# Sequence changes in an antibody Fv against an ArsR family regulator

The antibody Fv covered a surface of helices, strands and connecting loops on an ArsR family transcriptional regulator from Actinomycetota. This surface mixed alanines and larger hydrophobic side chains with arginines and acidic residues.

Target: MPTETTSPRTPSGSRSLEHPARADIRLAEVLHALADPMRLRIVRALAAAEGELNCADIELPVSKSTCTHHFRVLREHGVIQQFYRGTAKMNGLRRADLEDLFPGLIDAVLRGAELQARHLGEE

Starting Fv: VH: EVQLVESGGGLVQPGRSLRLSCAASGFTIIDFNMNWVRQAPGKGLEWVSGILQSGDLTSYADSVQGRFTISRDNGKNSLYLQMNSLRAEDTALYFCAKEGTFFGDPEDRPVWGQGTMVTVSS VL: QSELTQPRSVSGSPGQSVTISCTGSSSDPGGLIAVKWYQQHPGKAPKLLISGASERLSGVPDRFSGSKSGNTASLTISGLQAEDEADYYCQSLNVNTGIKVFGTGTDVTVL

The predicted pose of the binder on its target:
């Protein structure tokens, strides 16, 4: 008897992390989420690593609680997706959604961030 | 059913060029980070080059920087490695590899091809 | 020029545990980030076992476990079986450049 058991994640109040539905993602909120040097470093790292990173892996010069806050901002504005696999929290870019809604945006931001990092090396 | 097939290997003289191809089936190549990895006969694995899904950002091992170029073609669902100024030490079996993602679907698993042999010899 | 150092070989009897170390170069500022472990049987393409230093891929037996402390990652095979005889490679990632580096490789022999 086929059921909805093939879904790996369901909305719930216990272990689910809240993410905006694709239709609720707003350009201004995405731009806000990306307009921070620490969050740009997170996004660049996730692009390179295919979502196997936590705060310690990225070596941000901030506290763990500040790093967790940055991940939450990225999640709540629709830039990344987080979910639990056992006790591990997995992180990945919502690239398919962002590309469909805002073609070329994430690519341009990542290219810009890389060029700036090479030229300026500033915080 | 997810498969990567490399081609374009062969015997070539030092200083010449060769272009490797990697045809993907069962998934759309632009949706994943892709890599070339090589293994000289009887030796270990060496990462050669990668191309990110995001921004088509590319990276190269120091040993090939400036000589090799990774690229992809959406219309042919294929990954390429242009190898210029080949040297004897480039002799290796070249694997094409798809990175997985963390979502866990079958098409999101990492996949490797069987490799194509490149021999650089006079 | 970065290189991850692994022992050339390790061996154990069936049912024993073996541990493979993977140590980053002290001169490499990148350290061990996003560590992966690959298994390669003769004549085959590598198979990914562990990502993120400790996360087993679906279908990988529980006897494979990974850990990381400082500049060293470890793969432990507990309850060694004949099919575990293979070469094993670690891999690290520089998240700022996207450059990846494989370890020197370890030949695991089941006695």
């Amino acid at each position: 008897m086929p059921t909805e058991t093939t879904s790996p994640r369901t909305p719930s109040g216990s272990r689910s992390l809240e993410h905006p539905a694709r239709a609720d993602i707003r350009l201004a909120e995405v731009l806000h989420a990306l307009a921070d040097p620490m969050r740009l470093r997170i996004v660049r790292a996730l692009a390179a690593a295919e979502g196997e990173l936590n705060c310690a892996d990225i070596e941000l010069p901030v506290s763990k609680s500040t790093c967790t806050h940055h991940f939450r901002v990225l999640r709540e504005h629709g830039v990344i997706q987080q979910f639990y696999r056992g006790t591990a929290k997995m992180n990945g870019l919502r690239r398919a959604d962002l590309e469909d809604l805002f073609p070329g945006l994430i690519d341009a931001v990542l290219r810009g961030a890389e060029l700036q990092a090479r030229h300026l090396g500033e915080e | 059913e997810v498969q990567l097939v490399e081609s374009g290997g062969g015997l070539v003289q030092p200083g010449r060029s060769l272009r490797l191809s990697c045809a993907a089936s069962g998934f759309t190549i632009i949706d994943f980070n892709m890599n070339w990895v090589r293994q000289a006969p009887g030796k270990g694995l060496e990462w050669v080059s990668g191309i990110l899904q995001s921004g088509d950002l590319t990276s190269y091992a120091d040993s090939v920087q400036g000589r090799f170029t990774i690229s992809r073609d959406n219309g042919k669902n294929s990954l390429y490695l242009q190898m210029n100024s080949l040297r004897a030490e480039d002799t290796a079996l070249y694997f094409c590899a798809k990175e997985g993602t963390f979502f866990g679907d079958p098409e999101d698993r990492p996949v490797w091809g069987q490799g194509t042999m490149v021999t650089v010899s006079s | 020029q970065s290189e991850l150092t692994q022992p050339r070989s390790v061996s154990g009897s069936p049912g024993q545990s073996v541990t493979i170390s993977c140590t980053g170069s002290s001169s490499d500022p990148g350290g061990l980030i996003a560590v992966k472990w690959y298994q390669q049987h003769p004549g085959k393409a590598p198979k990914l076992l562990i990502s993120g230093a400790s996360e087993r891929l679906s279908g990988v037996p529980d006897r494979f476990s990974g850990s990381k402390s400082g500049n060293t990652a470890s793969l432990t095979i507990s309850g060694l079986q004949a099919e575990d005889e293979a070469d094993y490679y670690c891999q690290s990632l520089n998240v700022n450049t996207g450059i990846k580096v494989f370890g020197t490789g370890t030949d695991v022999t089941v006695l």

All structures were predicted, and the effect of each change was judged from a computed assessment of the interface rather than measured. Binder residues are marked VH or VL, and all others belong to the target. Numbering is sequential along each chain.

## Mutant 1

The changes were S to Y at VH position 54 and, in VL, K to H at 36, S to R at 54 and N to D at 96. VH S54 had hydrogen-bonded to R95, and the VL N96 backbone to R44; the other two lacked steady contacts.

The mutant far outperformed the start in silico and became the reference. VH Y54 lay against R95 and A96, while salt bridges joined VL R54 to D57 and VL D96 to R41 and R44. Charge pairing and aromatic packing probably helped, although no change was isolated.

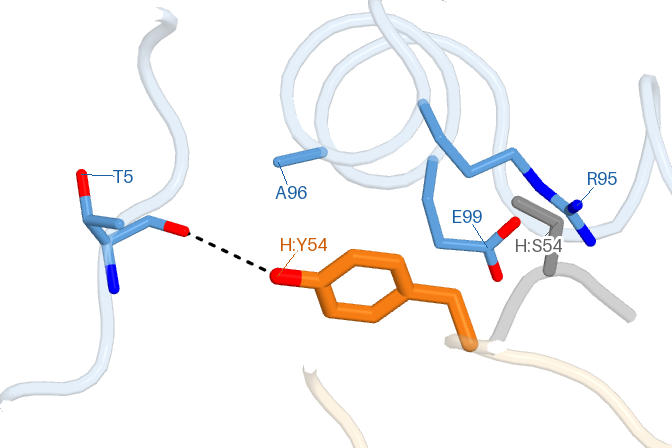
S to Y at VH position 54 near T5, R95, A96 and E99, with the old side chain overlaid in gray, the new in orange and target residues in blue. Dashes in these pictures mark polar contacts in a single prediction; the text follows the consensus of the predictions, so the two can differ.

## Mutant 2

In VL, R to S at position 54 replaced the partner of D57, and V to L at 95 altered a residue touching R41, R44 and A45. Binding was predicted to be weaker. Leucine kept valine's contacts, but the D57 salt bridge and that between VL D96 and R44 disappeared, plausibly explaining the decline.

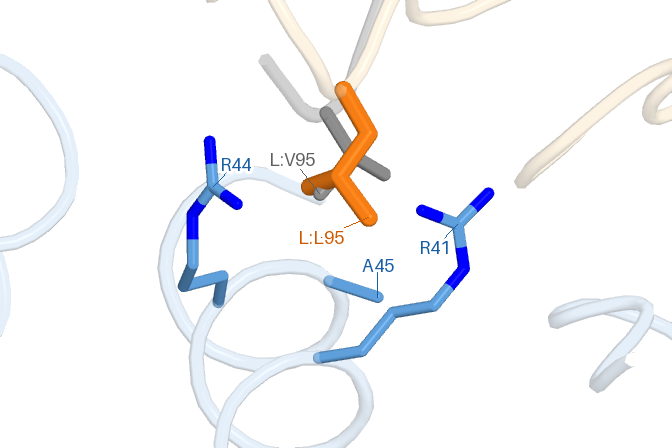
V to L at VL position 95, beside R41, R44 and A45.

## Mutant 3

Both VL changes of mutant 2 were combined with Y to M at VH position 54 and F to L at VH 102. The tyrosine had contacted R95 and A96, and the phenylalanine the strand residues Q81, F83 and M90 through G92.

This combination was far inferior by the score. VH M54 reached L93, I106 and L110, VH L102 covered less of the strands, and VL D96 lost its bonds to R44. The new hydrophobic contacts apparently could not offset the losses.

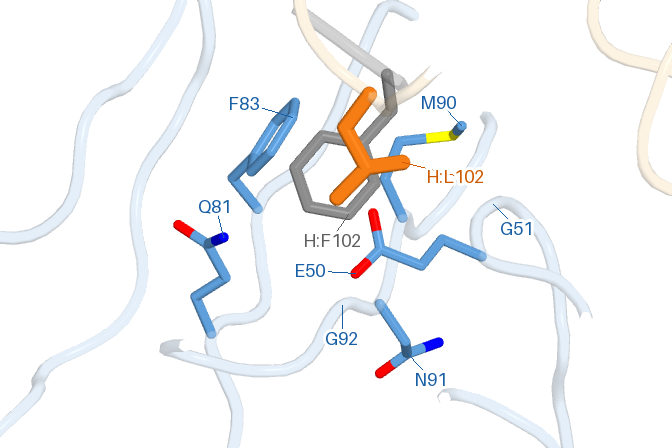
F to L at VH position 102, with Q81, F83 and M90.

## Mutant 4

F to Y at VH position 103, which touched R9, accompanied V to F at VL 95, which touched R41, R44 and A45. Predicted affinity was essentially unchanged, and the reference was kept. VH Y103 hydrogen-bonded to Q81 and met F83, whereas VL F95 retained only A45, so a gain and a loss may have cancelled.

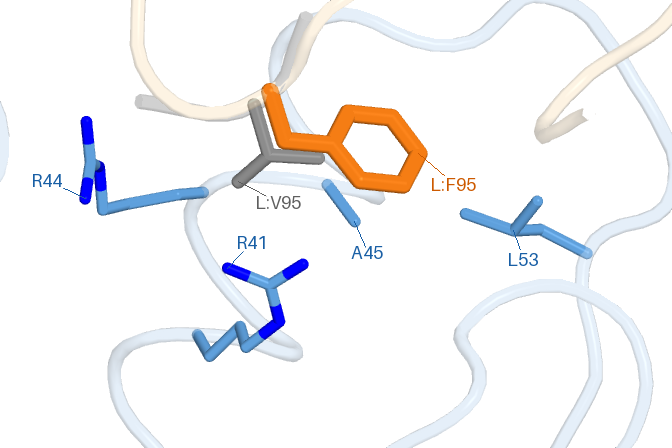
V to F at VL position 95, near R41, R44, A45 and L53.

## Mutant 5

VH received L to K at position 57 and F to Q at 102, which had rested against L110 and R111 and against the strands, respectively. VL received G to N at both 31 and 52, which had grazed E59 and E52.

The mutant greatly underperformed in silico, with no reliable binding orientation. Making hydrophobic contact residues polar was one possible cause.

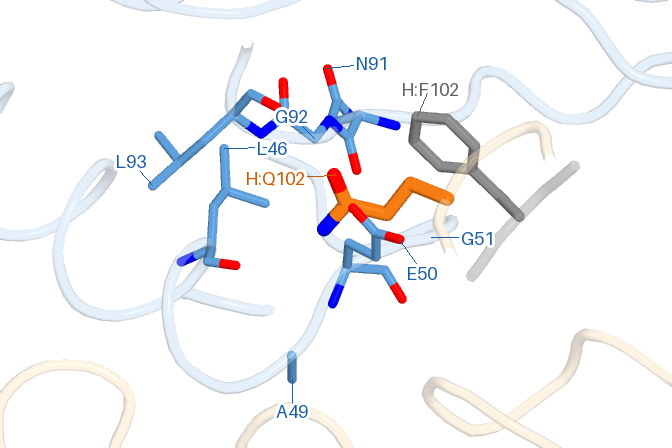
F to Q at VH position 102, overlaid on the reference pose near N91, G92 and L93.

## Mutant 6

F to L at VH position 102, on the strands, was paired with R to S at VL 54, opposite D57. The pair was expected to reduce affinity. Leucine touched E52, F83 and N91 but not Q81, M90 or G92, and serine found no steady partner. Either loss could have contributed.

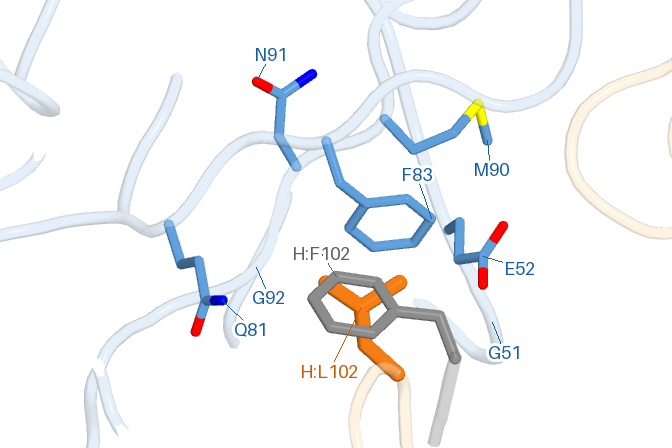
F to L at VH position 102, beside E52, F83 and N91.

## Mutant 7

The changes were F to D at VH position 102, the strand contact, and I to W at VL 33, loosely adjoining R41, D57 and I58. A much weaker binder was expected, and the complex could not be modelled with confidence. Charge against F83 or tryptophan's bulk may have been responsible.

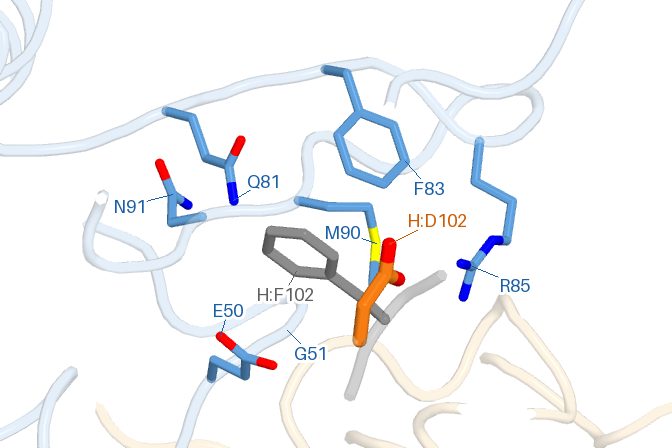
F to D at VH position 102, overlaid on the reference pose near Q81, F83 and M90.

## Mutant 8

In VH, Y to W at position 54 altered the contact with R95 and A96, and F to E at 103 that with R9. The score rated this mutant far inferior. Tryptophan reached L93, I106 and L110, but glutamate only skimmed Q81 and R85, and VH D108 lost its salt bridge to R9. Releasing R9 may have outweighed the added packing.

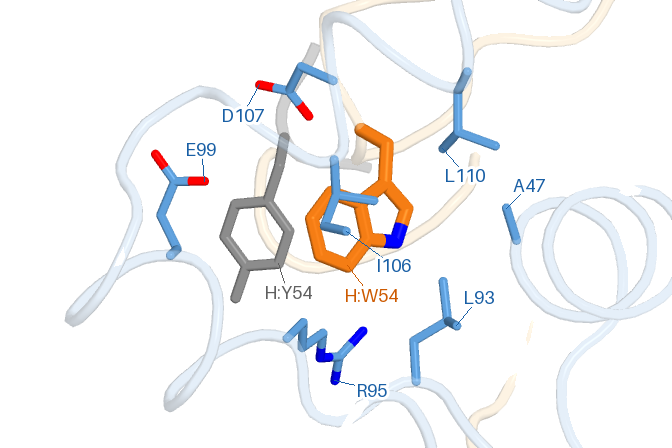
Y to W at VH position 54, superimposed near L93, R95, I106 and L110.

## Mutant 9

L to R at VH position 52, which rested on A47, came with T to N at VL 97, which brushed R44, E114 and R118. Predicted affinity fell sharply, and no dependable pose emerged. A long, charged side chain probably suited the small nonpolar A47 poorly, although the VL change could also have mattered.

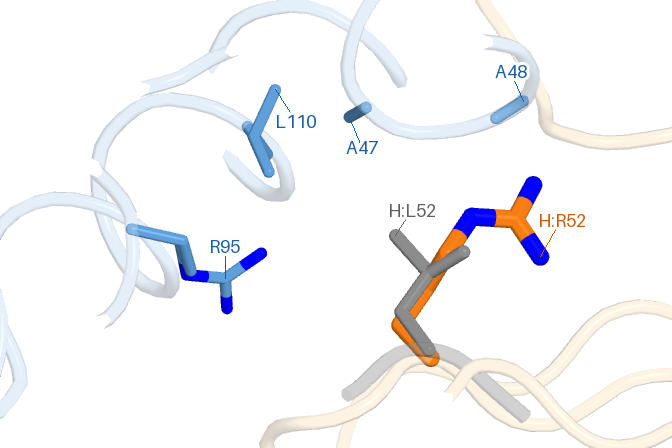
L to R at VH position 52, overlaid on the reference pose near A47, A48, R95 and L110.

## Mutant 10

This mutant carried G to N at VH position 55, which lightly touched R95 and D107, and A to G at VL 34, which contacted L53. It was predicted to bind far more weakly, and its placement was uncertain. Asparagine may have crowded the VH loop, while glycine removed a packing methyl group.

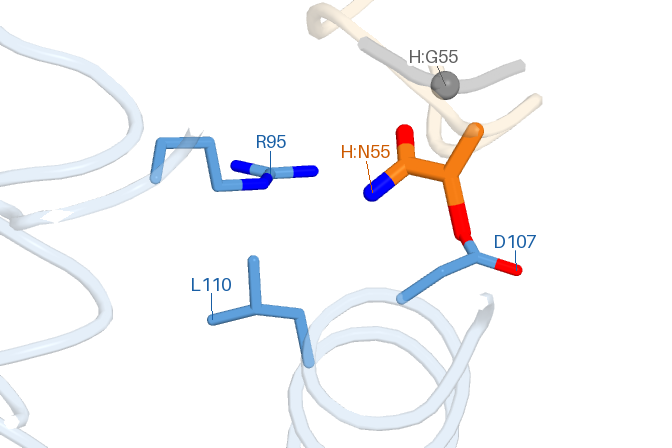
G to N at VH position 55, near R95, D107 and L110.

## Mutant 11

E to G at VH position 99 and L to V at VL 93 both affected neighbors of A48, which the glutamate had grazed and the leucine had pressed against. The mutant was superior by the score and became the reference.

Both new residues made only marginal contact, but target E50 gained a hydrogen bond from VH N35 and a salt bridge with VL K100. Removing a nearby negative charge probably let E50 settle among these partners.

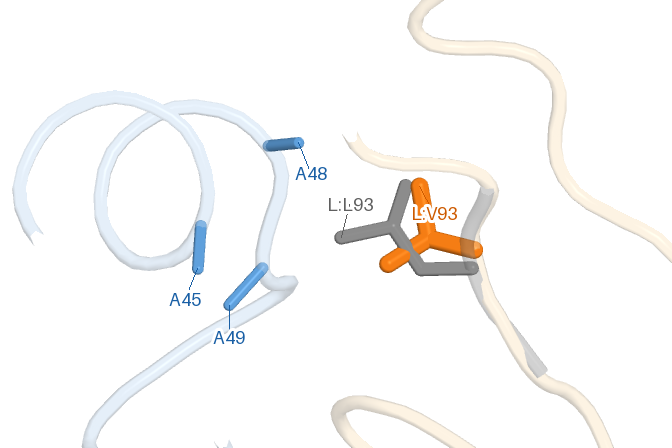
L to V at VL position 93, beside A45, A48 and A49.

## Mutant 12

The VH changes were N to M at position 33, Y to Q at 54 and G to P at 100, alongside T to S at VL 97. VH N33 and VH G100 had hydrogen-bonded to the backbones of A47 and G51, respectively. VH Y54 had touched R95, A96 and E99, and VL T97 had skirted E114 and R118.

The mutant underperformed severely in silico and could not be placed reliably. Neither methionine's side chain nor proline's backbone can donate a hydrogen bond, a possible explanation.

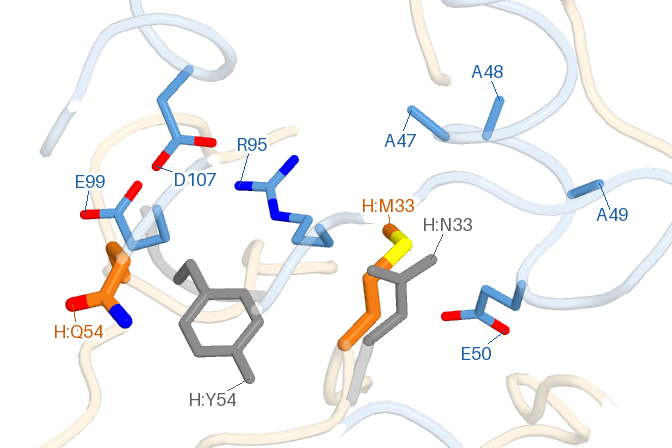
Y to Q at VH position 54 and N to M at VH 33, near A47, E50, R95 and E99.

## Mutant 13

In VL, H to K at position 36 and V to L at 93 reinstated starting residues where contact with E50 and A48, respectively, had been faint. The mutant was predicted to bind more tightly and became the reference.

Lysine hydrogen-bonded to the backbones of A49 and E50, leucine again met A48, and VH N33 gained a hydrogen bond to E50. The longer side chains probably reached this stretch more easily.

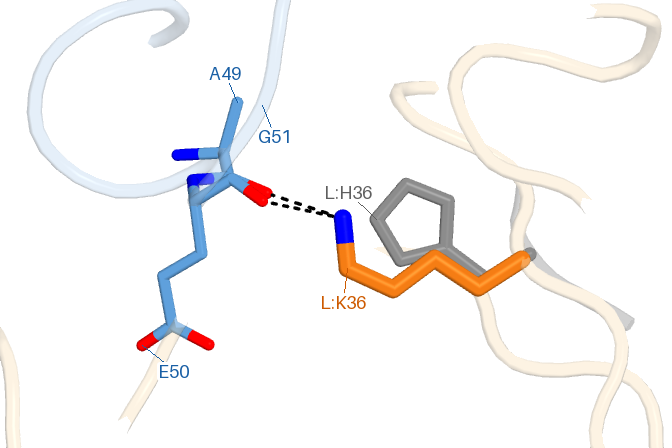
H to K at VL position 36, beside A49, E50 and G51.

## Mutant 14

In VH, Y to G at position 54 replaced the ring against R95, A96 and E99, and F to L at 102 the ring against E52 and the strands. Affinity was expected to drop. Glycine made little contact and leucine shifted to G51 and E52, suggesting that lost aromatic packing was costly.

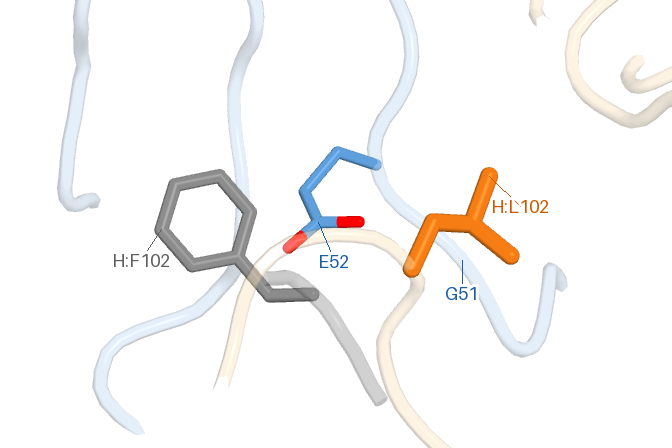
F to L at VH position 102, superimposed near G51 and E52.

## Mutant 15

G to Q at VH position 55, close to R95 and D107, was combined with K to R at VL 36, which had bonded to the A49 and E50 backbones. The result was far inferior by the score.

Glutamine contacted D107 and arginine formed a salt bridge with E50, gains that did not explain the outcome. Added bulk may have displaced neighbors, since VH N33 lost its bond to E50 and VH D108 its bridge to R9.

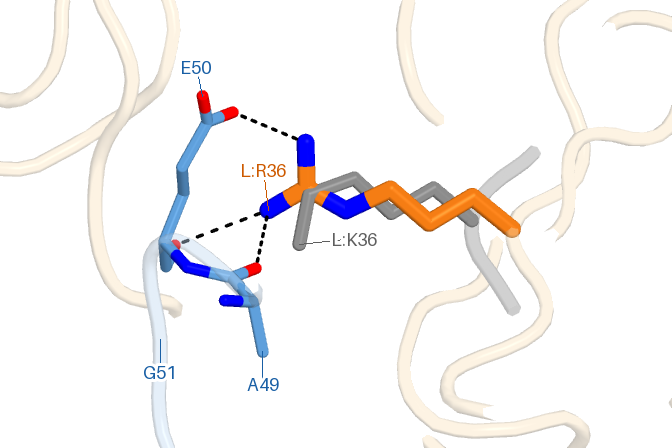
K to R at VL position 36, beside A49, E50 and G51.

## What the predictions favored

Mutant 13 was the best design overall and far outperformed the start in silico. It retained S to Y at VH position 54, E to G at VH 99, S to R at VL 54 and N to D at VL 96.

Final Fv: VH: EVQLVESGGGLVQPGRSLRLSCAASGFTIIDFNMNWVRQAPGKGLEWVSGILQYGDLTSYADSVQGRFTISRDNGKNSLYLQMNSLRAEDTALYFCAKGGTFFGDPEDRPVWGQGTMVTVSS VL: QSELTQPRSVSGSPGQSVTISCTGSSSDPGGLIAVKWYQQHPGKAPKLLISGARERLSGVPDRFSGSKSGNTASLTISGLQAEDEADYYCQSLNVDTGIKVFGTGTDVTVL

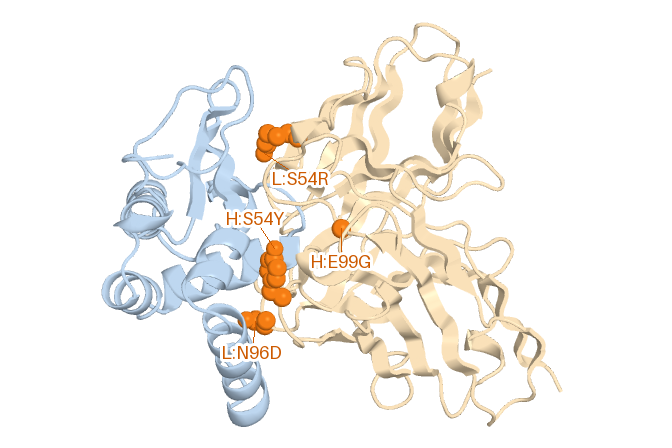
The final complex, with the target pale blue, the binder pale orange and side chains differing from the start as orange spheres.

Because changes came in groups, individual preferences remained inferences. The predictions favored phenylalanine at VH 102 on the strands around F83, tyrosine at VH 54 against R95, and leucines at VH 52, VH 57 and VL 93 on the helices. They also favored complementary charges, with VL D96 facing R41 and R44 and VL R54 near D57. Around E50, they preferred hydrogen-bond donors: VH N33, VH N35, VL K36 and VL K100.

The features to avoid, on these predictions, were an acid at VH 99, smaller or polar residues at VH 102, charges in place of hydrophobic contacts, and added bulk at VH G55.